Scientist: How does a nanobody grip a site that mixes greasy leucines and prolines with small serines and a charged arginine? The target is a thioredoxin domain-containing protein from Dothideomycetes fungi.

Target sequence: MAQPIPIQSPLHLRALLSSTPVVVADFHATWCGPCHAIAPIFSQLSTTNSTPSSIVFVKIDVDAQKEIAREYGVSAMPTFLVFKEGTVVETVRGANVPALKVVVERARAWGEEISRAKKSREEERKKAEETKKSGEGEEVKGEETTVSGSYGISKGSGWKMSLS

Starting nanobody: QVQLVETGGGLVQAGGSLRLSCATSGFIPNILFMGWYRQAPGKERELVASISPSGKTAYADSVKGRFTISRDNAKNTISLEMNSLKPDDTAVYYCNIYSLDNPENDNWGQGTQVTVSS

Computed backbone of the complex, before any changes:
């Protein structure tokens, strides 16, 4: 049962955005009555739709995360943002349940499409490896393949253009 | 419950280097990323570096260019190479694995002390 992930820092959000195709964010505050009213619905959407390879749901307390709220221009609560591969592609302002549900359906579809595309490229790589083994690659370098370590994905604070 | 064991800390002069290692036991499903955190006296614990299952990394601005996170899938470990250390890097360093099933991220090891003298 996957509840919305409470964001603890700007780096925490960046890490999730880089590891997950689609992220749906609830910007809220403890003093915000409409935020409390819609929170159970957002939680239900999270438990119904969360999938690590496709879509995750996060919650961002704007008072605890002022830098994040400022970066994305969130000045009214609740606000829901949908990130597709790190870029904001949908915004729902206010406790608008019908709009939120429509946007989440679209977000789930995007996450599934991206996940399918990744699976297709992995299957193509496996076919290429099989062809190489049967072809000129009979002198296969019997080297152990290690998973490559670290790569810097993003540098600095260019949040408006999340593509890196 | 998975156990996390951090090693590699110690006392080092400013400008020096250390390599931290983290061993994990047990299986963690639905991993979003693995990370190194630090906590200085009187401050909250903060994430300083992360690496995803696919190898994507992210770093706090204060450590970019100086710290490198890596993992070894064969040993089920993650490491943090720390170079050009500064007194401000003094803290207890913790590793952790952030998963969809534990969004509060509350399973911590003992950590390893890093002390950087000027």
């Amino acid at each position: 049962m996957a509840q919305p992930i409470p964001i603890q820092s700007p780096l925490h959000l960046r890490a999730l955005l880089s590891s997950t195709p689609v992220v749906v964010a609830d910007f809220h505050a403890t003093w915000c009555g409409p935020c409390h009213a819609i929170a159970p619905i957002f939680s239900q959407l999270s438990t119904t739709n969360s999938t690590p390879s496709s879509i995750v749901f996060v919650k961002i307390d704007v008072d605890a995360q002022k830098e994040i709220a400022r970066e994305y221009g969130v000045s009214a609560m609740p606000t829901f943002l949908v990130f597709k591969e790190g870029t904001v592609v949908e915004t729902v302002r206010g406790a608008n349940v019908p709009a939120l549900k429509v946007v989440v359906e679209r977000a789930r579809a995007w996450g599934e499409e991206i996940s399918r595309a990744k699976k297709s490229r992995e299957e193509e790589r496996k076919k290429a490896e099989e062809t190489k083994k049967s072809g000129e690659g009979e002198e296969v370098k019997g080297e152990e393949t290690t998973v490559s370590g670290s790569y810097g994905i993003s540098k600095g604070s260019g949040w408006k253009m999340s593509l890196s | 419950q998975v156990q996390l064991v951090e090693t590699g800390g110690g006392l080092v002069q400013a400008g020096g280097s250390l390599r931290l290692s983290c061993a994990t036991s047990g299986f963690i499903p639905n991993i979003l990323f693995m990370g190194w955190y630090r906590q200085a006296p009187g401050k909250e614990r903060e994430l300083v570096a992360s690496i995803s299952p696919s190898g994507k990394t992210a770093y706090a601005d204060s450590v970019k260019g100086r710290f490198t996170i890596s993992r070894d899938n064969a040993k089920n470990t993650i490491s943090l190479e720390m170079n050009s250390l500064k007194p401000d890097d003094t803290a207890v360093y913790y590793c952790n694995i952030y998963s969809l099933d534990n969004p509060e991220n509350d399973n911590w090891g003992q950590g390893t002390q890093v002390t950087v003298s000027s």

Colleague: None of these binders has been made or tested, so all structures and binding effects are predictions. Numbering is sequential along each chain, with no antibody scheme. At the start, the binder's L32 and F33 in CDR1 cover a target helix around A15 and L16. CDR2 meets the target's S18 and S19, while CDR3 reaches its I5 and P52.

Scientist: Does S50E+I51N, in CDR2, weaken the binder?

Colleague: Yes, predicted binding is far weaker. The binder's S50 only grazes target A15, and I51 makes no lasting contact. The variant has no reliable pose, so I can only infer that glutamate crowds the helix or asparagine disturbs the nanobody's own packing.

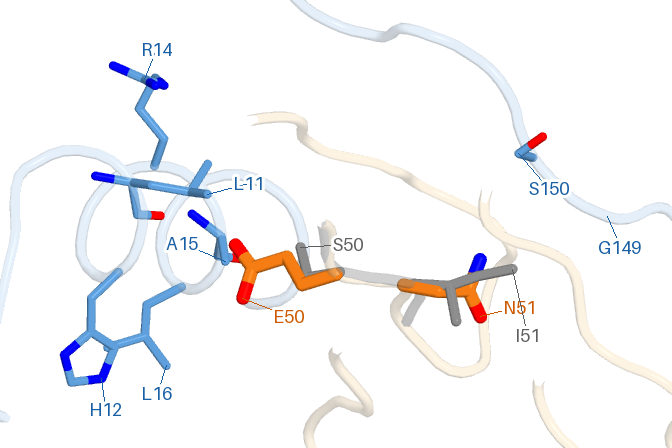
S50E+I51N is overlaid on the earlier pose near target L11, R14 and A15, with old side chains gray, new ones orange and target residues blue. These views use one predicted model apiece and draw its polar contacts as dashes; the description keeps to bonds found in a majority of the models.

Scientist: Is the M34E+K56R design a stronger binder than the starting one?

Colleague: Yes, it is predicted to be stronger and becomes the working design. Position 34 in CDR1 makes no persistent target contact either way. In CDR2, R56 lies against target S18 as lysine did, and comes near the like-charged target K118. The pose moves, but these contacts don't explain the gain.

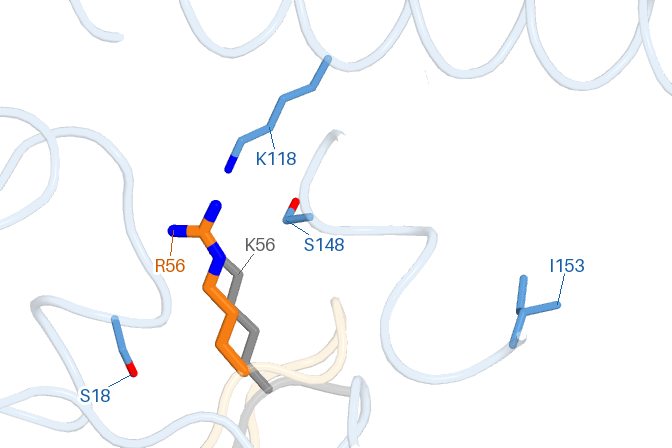
K56R is shown with target S18 and K118.

Scientist: Does S52T+P103I improve binding, or is it a liability?

Colleague: It improves predicted binding, and both mutations are kept. The binder's T52 adds target S18 to the S19 contact serine made. In CDR3, P103 had drifted off the target, whereas I103 reaches its I5. The binder also resettles, bringing L100 against target V56. Extra nonpolar surface may help at either mutated position.

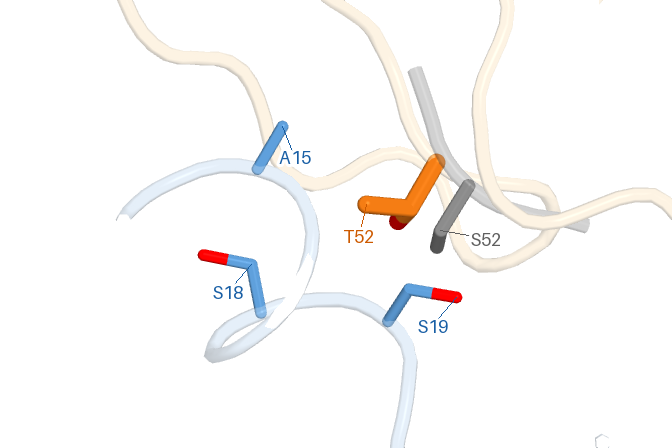
S52T is shown with target A15, S18 and S19.

Scientist: Suppose N30I+Y98F were present. Would the binder be poorer?

Colleague: Yes, much poorer in the prediction. CDR1's position 30 stays against target P52. In a shifted pose, CDR3's F98 keeps tyrosine's contact with target I5 and adds H12 and L16, while the binder's L100 also reaches I5. The contacts don't account for the loss, and more touching need not mean better binding.

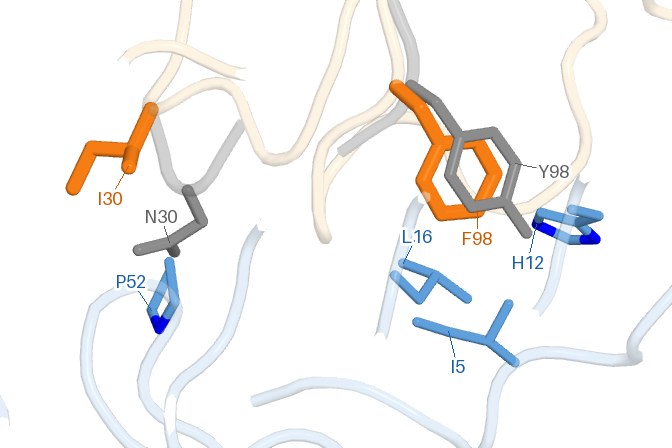
Y98F and N30I are shown with target I5, H12, L16 and P52, the old binder overlaid on the new pose.

Scientist: Does F33M+A58V make it a weaker binder?

Colleague: Yes, far weaker as modelled, with no dependable pose. The binder's F33 spans target H12, A15 and L16, and flexible methionine may replace that flat ring poorly. Valine could also contribute, since it adds bulk in CDR2 where A58 just brushes target L11.

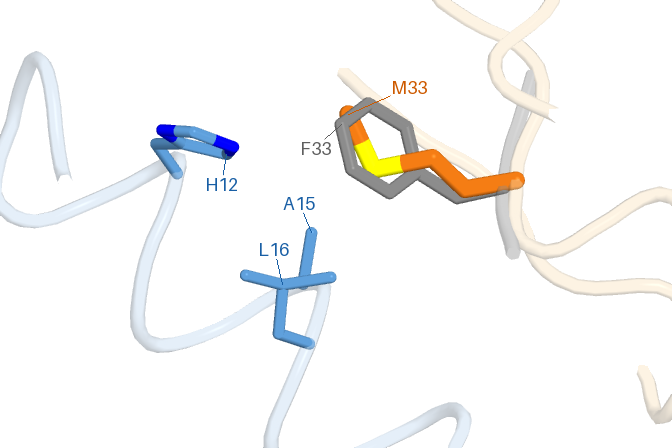
F33M is overlaid on the earlier pose beside target H12, A15 and L16.

Scientist: Is T52H+A58F stronger than the working design?

Colleague: No, it is predicted to be much weaker, and its placement is uncertain. Rings replace two small binder residues, one against target S18 and S19, the other near L11. CDR2 may lack room for them.

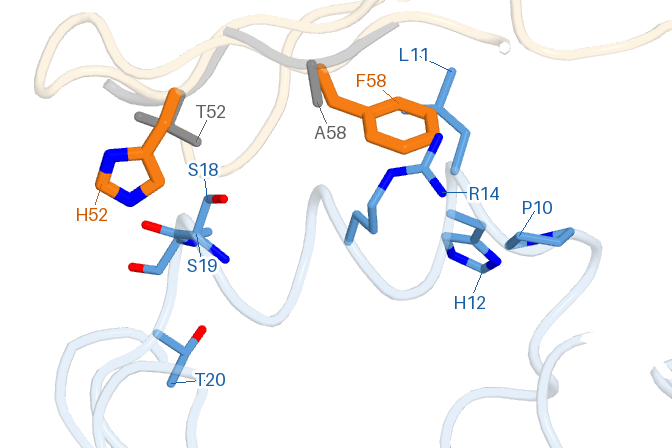
T52H+A58F is overlaid on the earlier pose near target L11, R14, S18 and S19.

Scientist: Is F33L+T52I a help or a liability?

Colleague: A large predicted liability, leaving no trustworthy pose. Leucine removes the binder's ring from target H12, A15 and L16, while isoleucine removes its hydroxyl beside S18 and S19. Both are hydrophobic, so shape or polarity may matter more than greasiness.

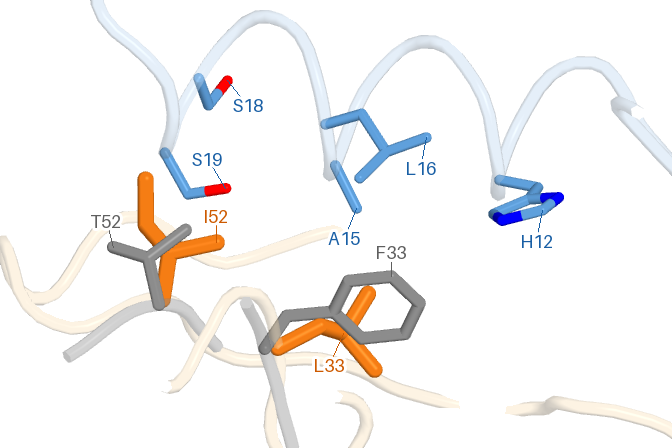
F33L+T52I is shown with target H12, A15, L16, S18 and S19.

Scientist: With T52R+Y98F, would binding be poorer?

Colleague: Yes, the computed binding is far poorer, with no clear docking. A long, charged arginine seems ill suited to threonine's place against target S18 and S19. The binder also loses the hydroxyl of Y98, whose side chain meets target I5, so the blame can't be divided.

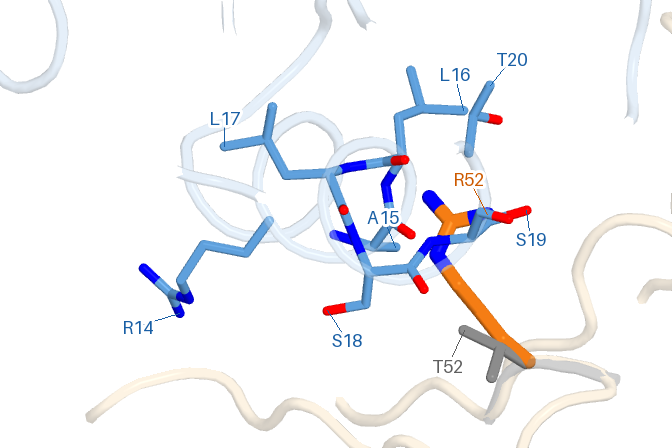
T52R is overlaid on the earlier pose near target A15, S18 and S19.

Scientist: Does L32Y+T52A weaken binding?

Colleague: Yes, greatly, and the prediction finds no convincing pose. The binder's L32 rests on target L16 and makes a backbone hydrogen bond with S19. Tyrosine might push that backbone away, while alanine might be too short to cover the target's serines.

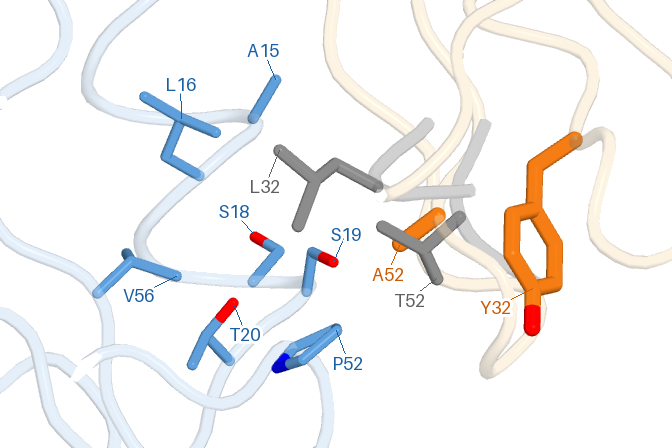
L32Y+T52A is overlaid on the earlier pose near target L16, S18, S19 and P52.

Scientist: Does I28V+A58N bind more strongly than the working design?

Colleague: Yes, it is modelled as stronger and becomes the new working design. Position 28 in CDR1 has no stable target contact before or after. Where A58 merely skimmed target L11, N58 lies against R14 and hydrogen-bonds to S18 in an adjusted pose. An amide suits those polar neighbors and is the likelier source of the gain, though it isn't tried alone.

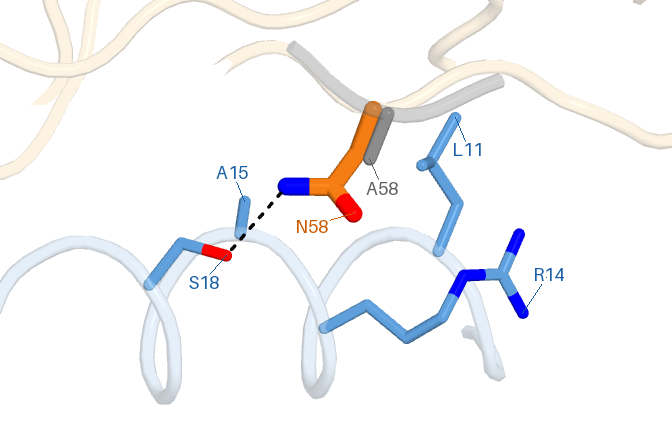
A58N is shown with target L11, R14, A15 and S18.

Scientist: Does T52S+R56Y improve binding or hurt it?

Colleague: It hurts predicted binding badly. The pose changes, and the binder's S52 keeps target S19 but loses S18, suggesting that threonine's methyl is useful. Y56 still touches target S18, but trades arginine's flexibility and charge for a rigid ring.

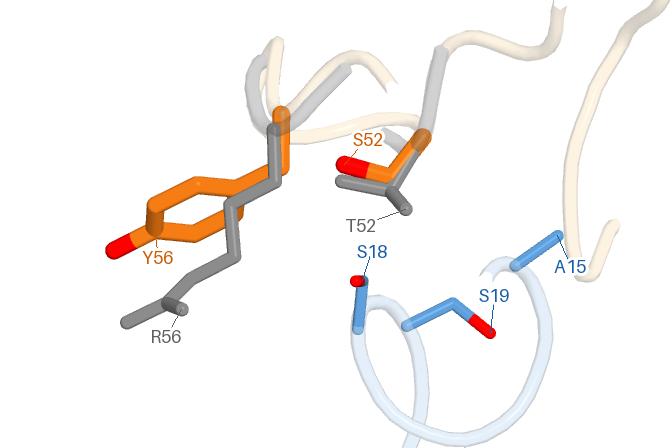
R56Y+T52S is shown with target A15, S18 and S19.

Scientist: Suppose it carried N30Y+F33E. Would it be a poorer binder?

Colleague: Yes, far poorer by prediction, with no settled pose. Glutamate replaces the ring covering target H12, A15 and L16, and burying a charge there would probably be costly. Tyrosine also adds bulk where the binder's N30 meets target P52.

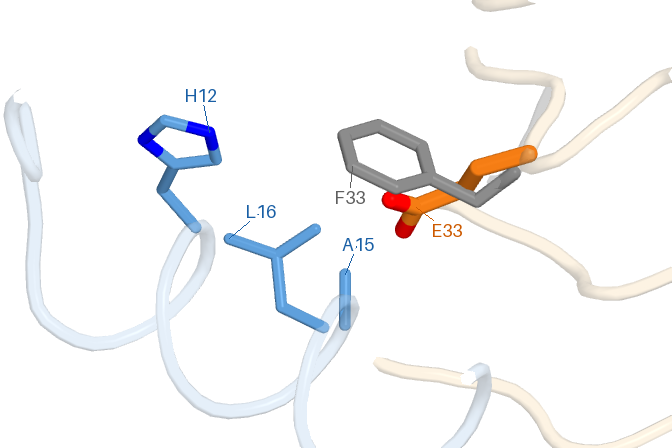
F33E is overlaid on the earlier pose beside target H12, A15 and L16.

Scientist: Is binding weaker with S50H+Y59L?

Colleague: Yes, it is expected to be weaker. The binder's H50 presses on target A15, which serine only grazed. CDR2's Y59 made a backbone hydrogen bond with target R14, whereas L59 only brushes L11 and R14. N58 also loses its packing against R14, so the shifted pose seems to loosen this edge.

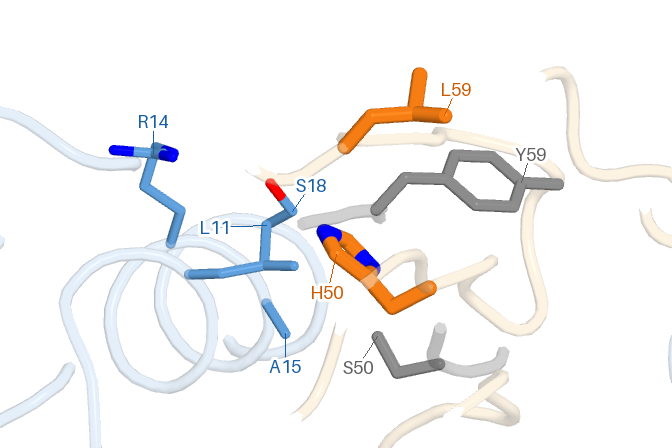
S50H+Y59L is shown with target L11, R14, A15 and S18.

Scientist: Is L32N+Y59N stronger than the working design?

Colleague: No, it is computed to be much weaker and cannot be placed reliably. Polar asparagine probably substitutes poorly for the leucine between target L16 and P52. Replacing the binder's Y59 might also disturb its backbone bond with target R14.

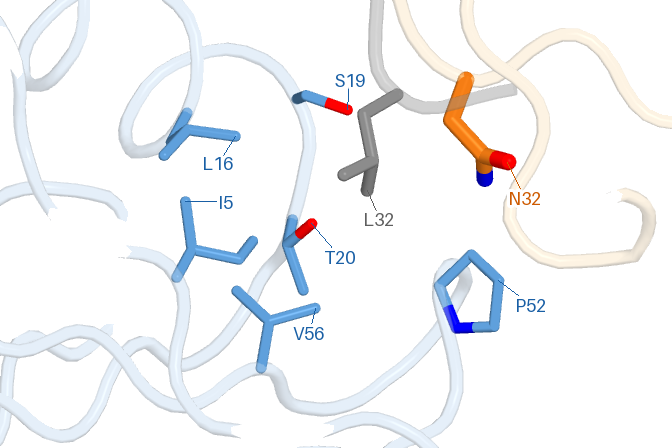
L32N is overlaid on the earlier pose near target L16, S19 and P52.

Scientist: Is I31T+R56Y an improvement or a liability?

Colleague: A severe predicted liability, without a credible pose. The binder's I31 has no regular target contact, though it could support CDR1's shape. R56 lies on target S18, and tyrosine there again accompanies a large loss, which makes it suspect without isolating it.

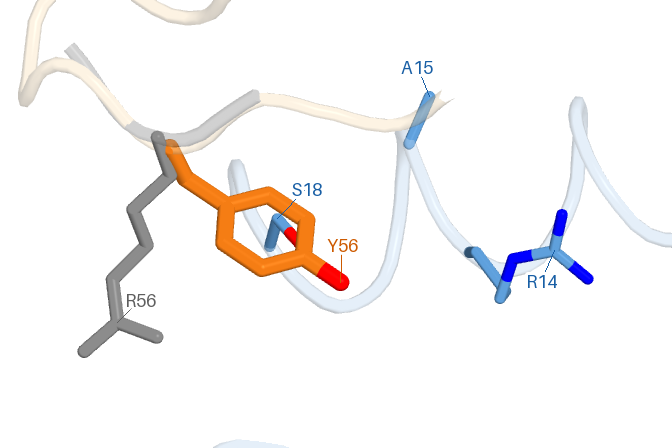
R56Y is overlaid on the earlier pose near target R14, A15 and S18.

Scientist: If Y59D+Y98H were present, would the binder be poorer?

Colleague: Yes, poorer in the model. The binder's D59 keeps the backbone bond with target R14, so that bond doesn't require tyrosine. H98, however, loses tyrosine's hold on target I5, and as the pose shifts, I103 leaves target Q3 and I5. The loosened CDR3 plausibly explains the drop.

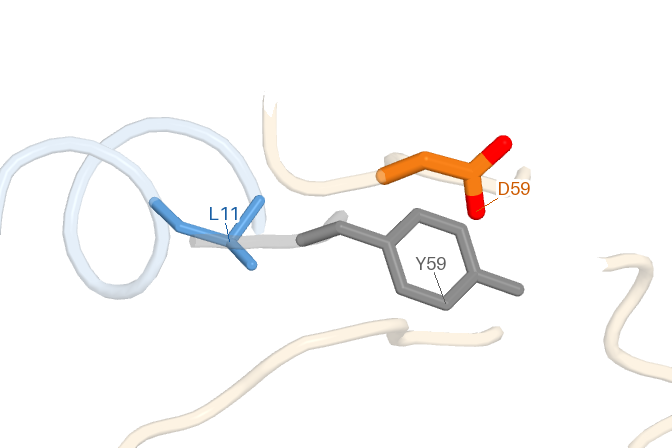
Y59D is shown with target L11.

Scientist: Which design is best overall?

Colleague: The one carrying I28V+M34E+S52T+K56R+A58N+P103I. It is predicted to bind far better than the start, with a confidently modelled interface.

Final sequence: QVQLVETGGGLVQAGGSLRLSCATSGFVPNILFEGWYRQAPGKERELVASITPSGRTNYADSVKGRFTISRDNAKNTISLEMNSLKPDDTAVYYCNIYSLDNIENDNWGQGTQVTVSS

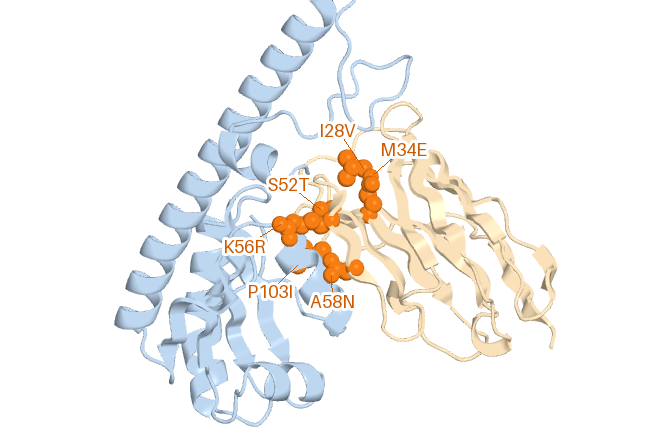
The final complex shows the target in pale blue and the binder in pale orange, with side chains that differ from the start as orange spheres.

Scientist: What does this target want from a binder?

Colleague: The mutations come in pairs, so single-position preferences are inferences. The predictions favor a hydrophobic center, with the binder's aromatic F33 over target H12, A15 and L16, and L32 between L16 and P52. The binder's N30 also touches P52, and framework L47 covers target L11.

They favor a polar CDR2 edge: compact T52 against the target's serines, R56 on S18, and N58 and Y59's backbone bond engaging R14. In CDR3, they favor Y98 and I103 on target I5, with L100 against target A2, P52 and V56.

They argue against replacing the binder's L32, F33 or Y98, enlarging S50, making T52 larger or smaller, and putting tyrosine at 56.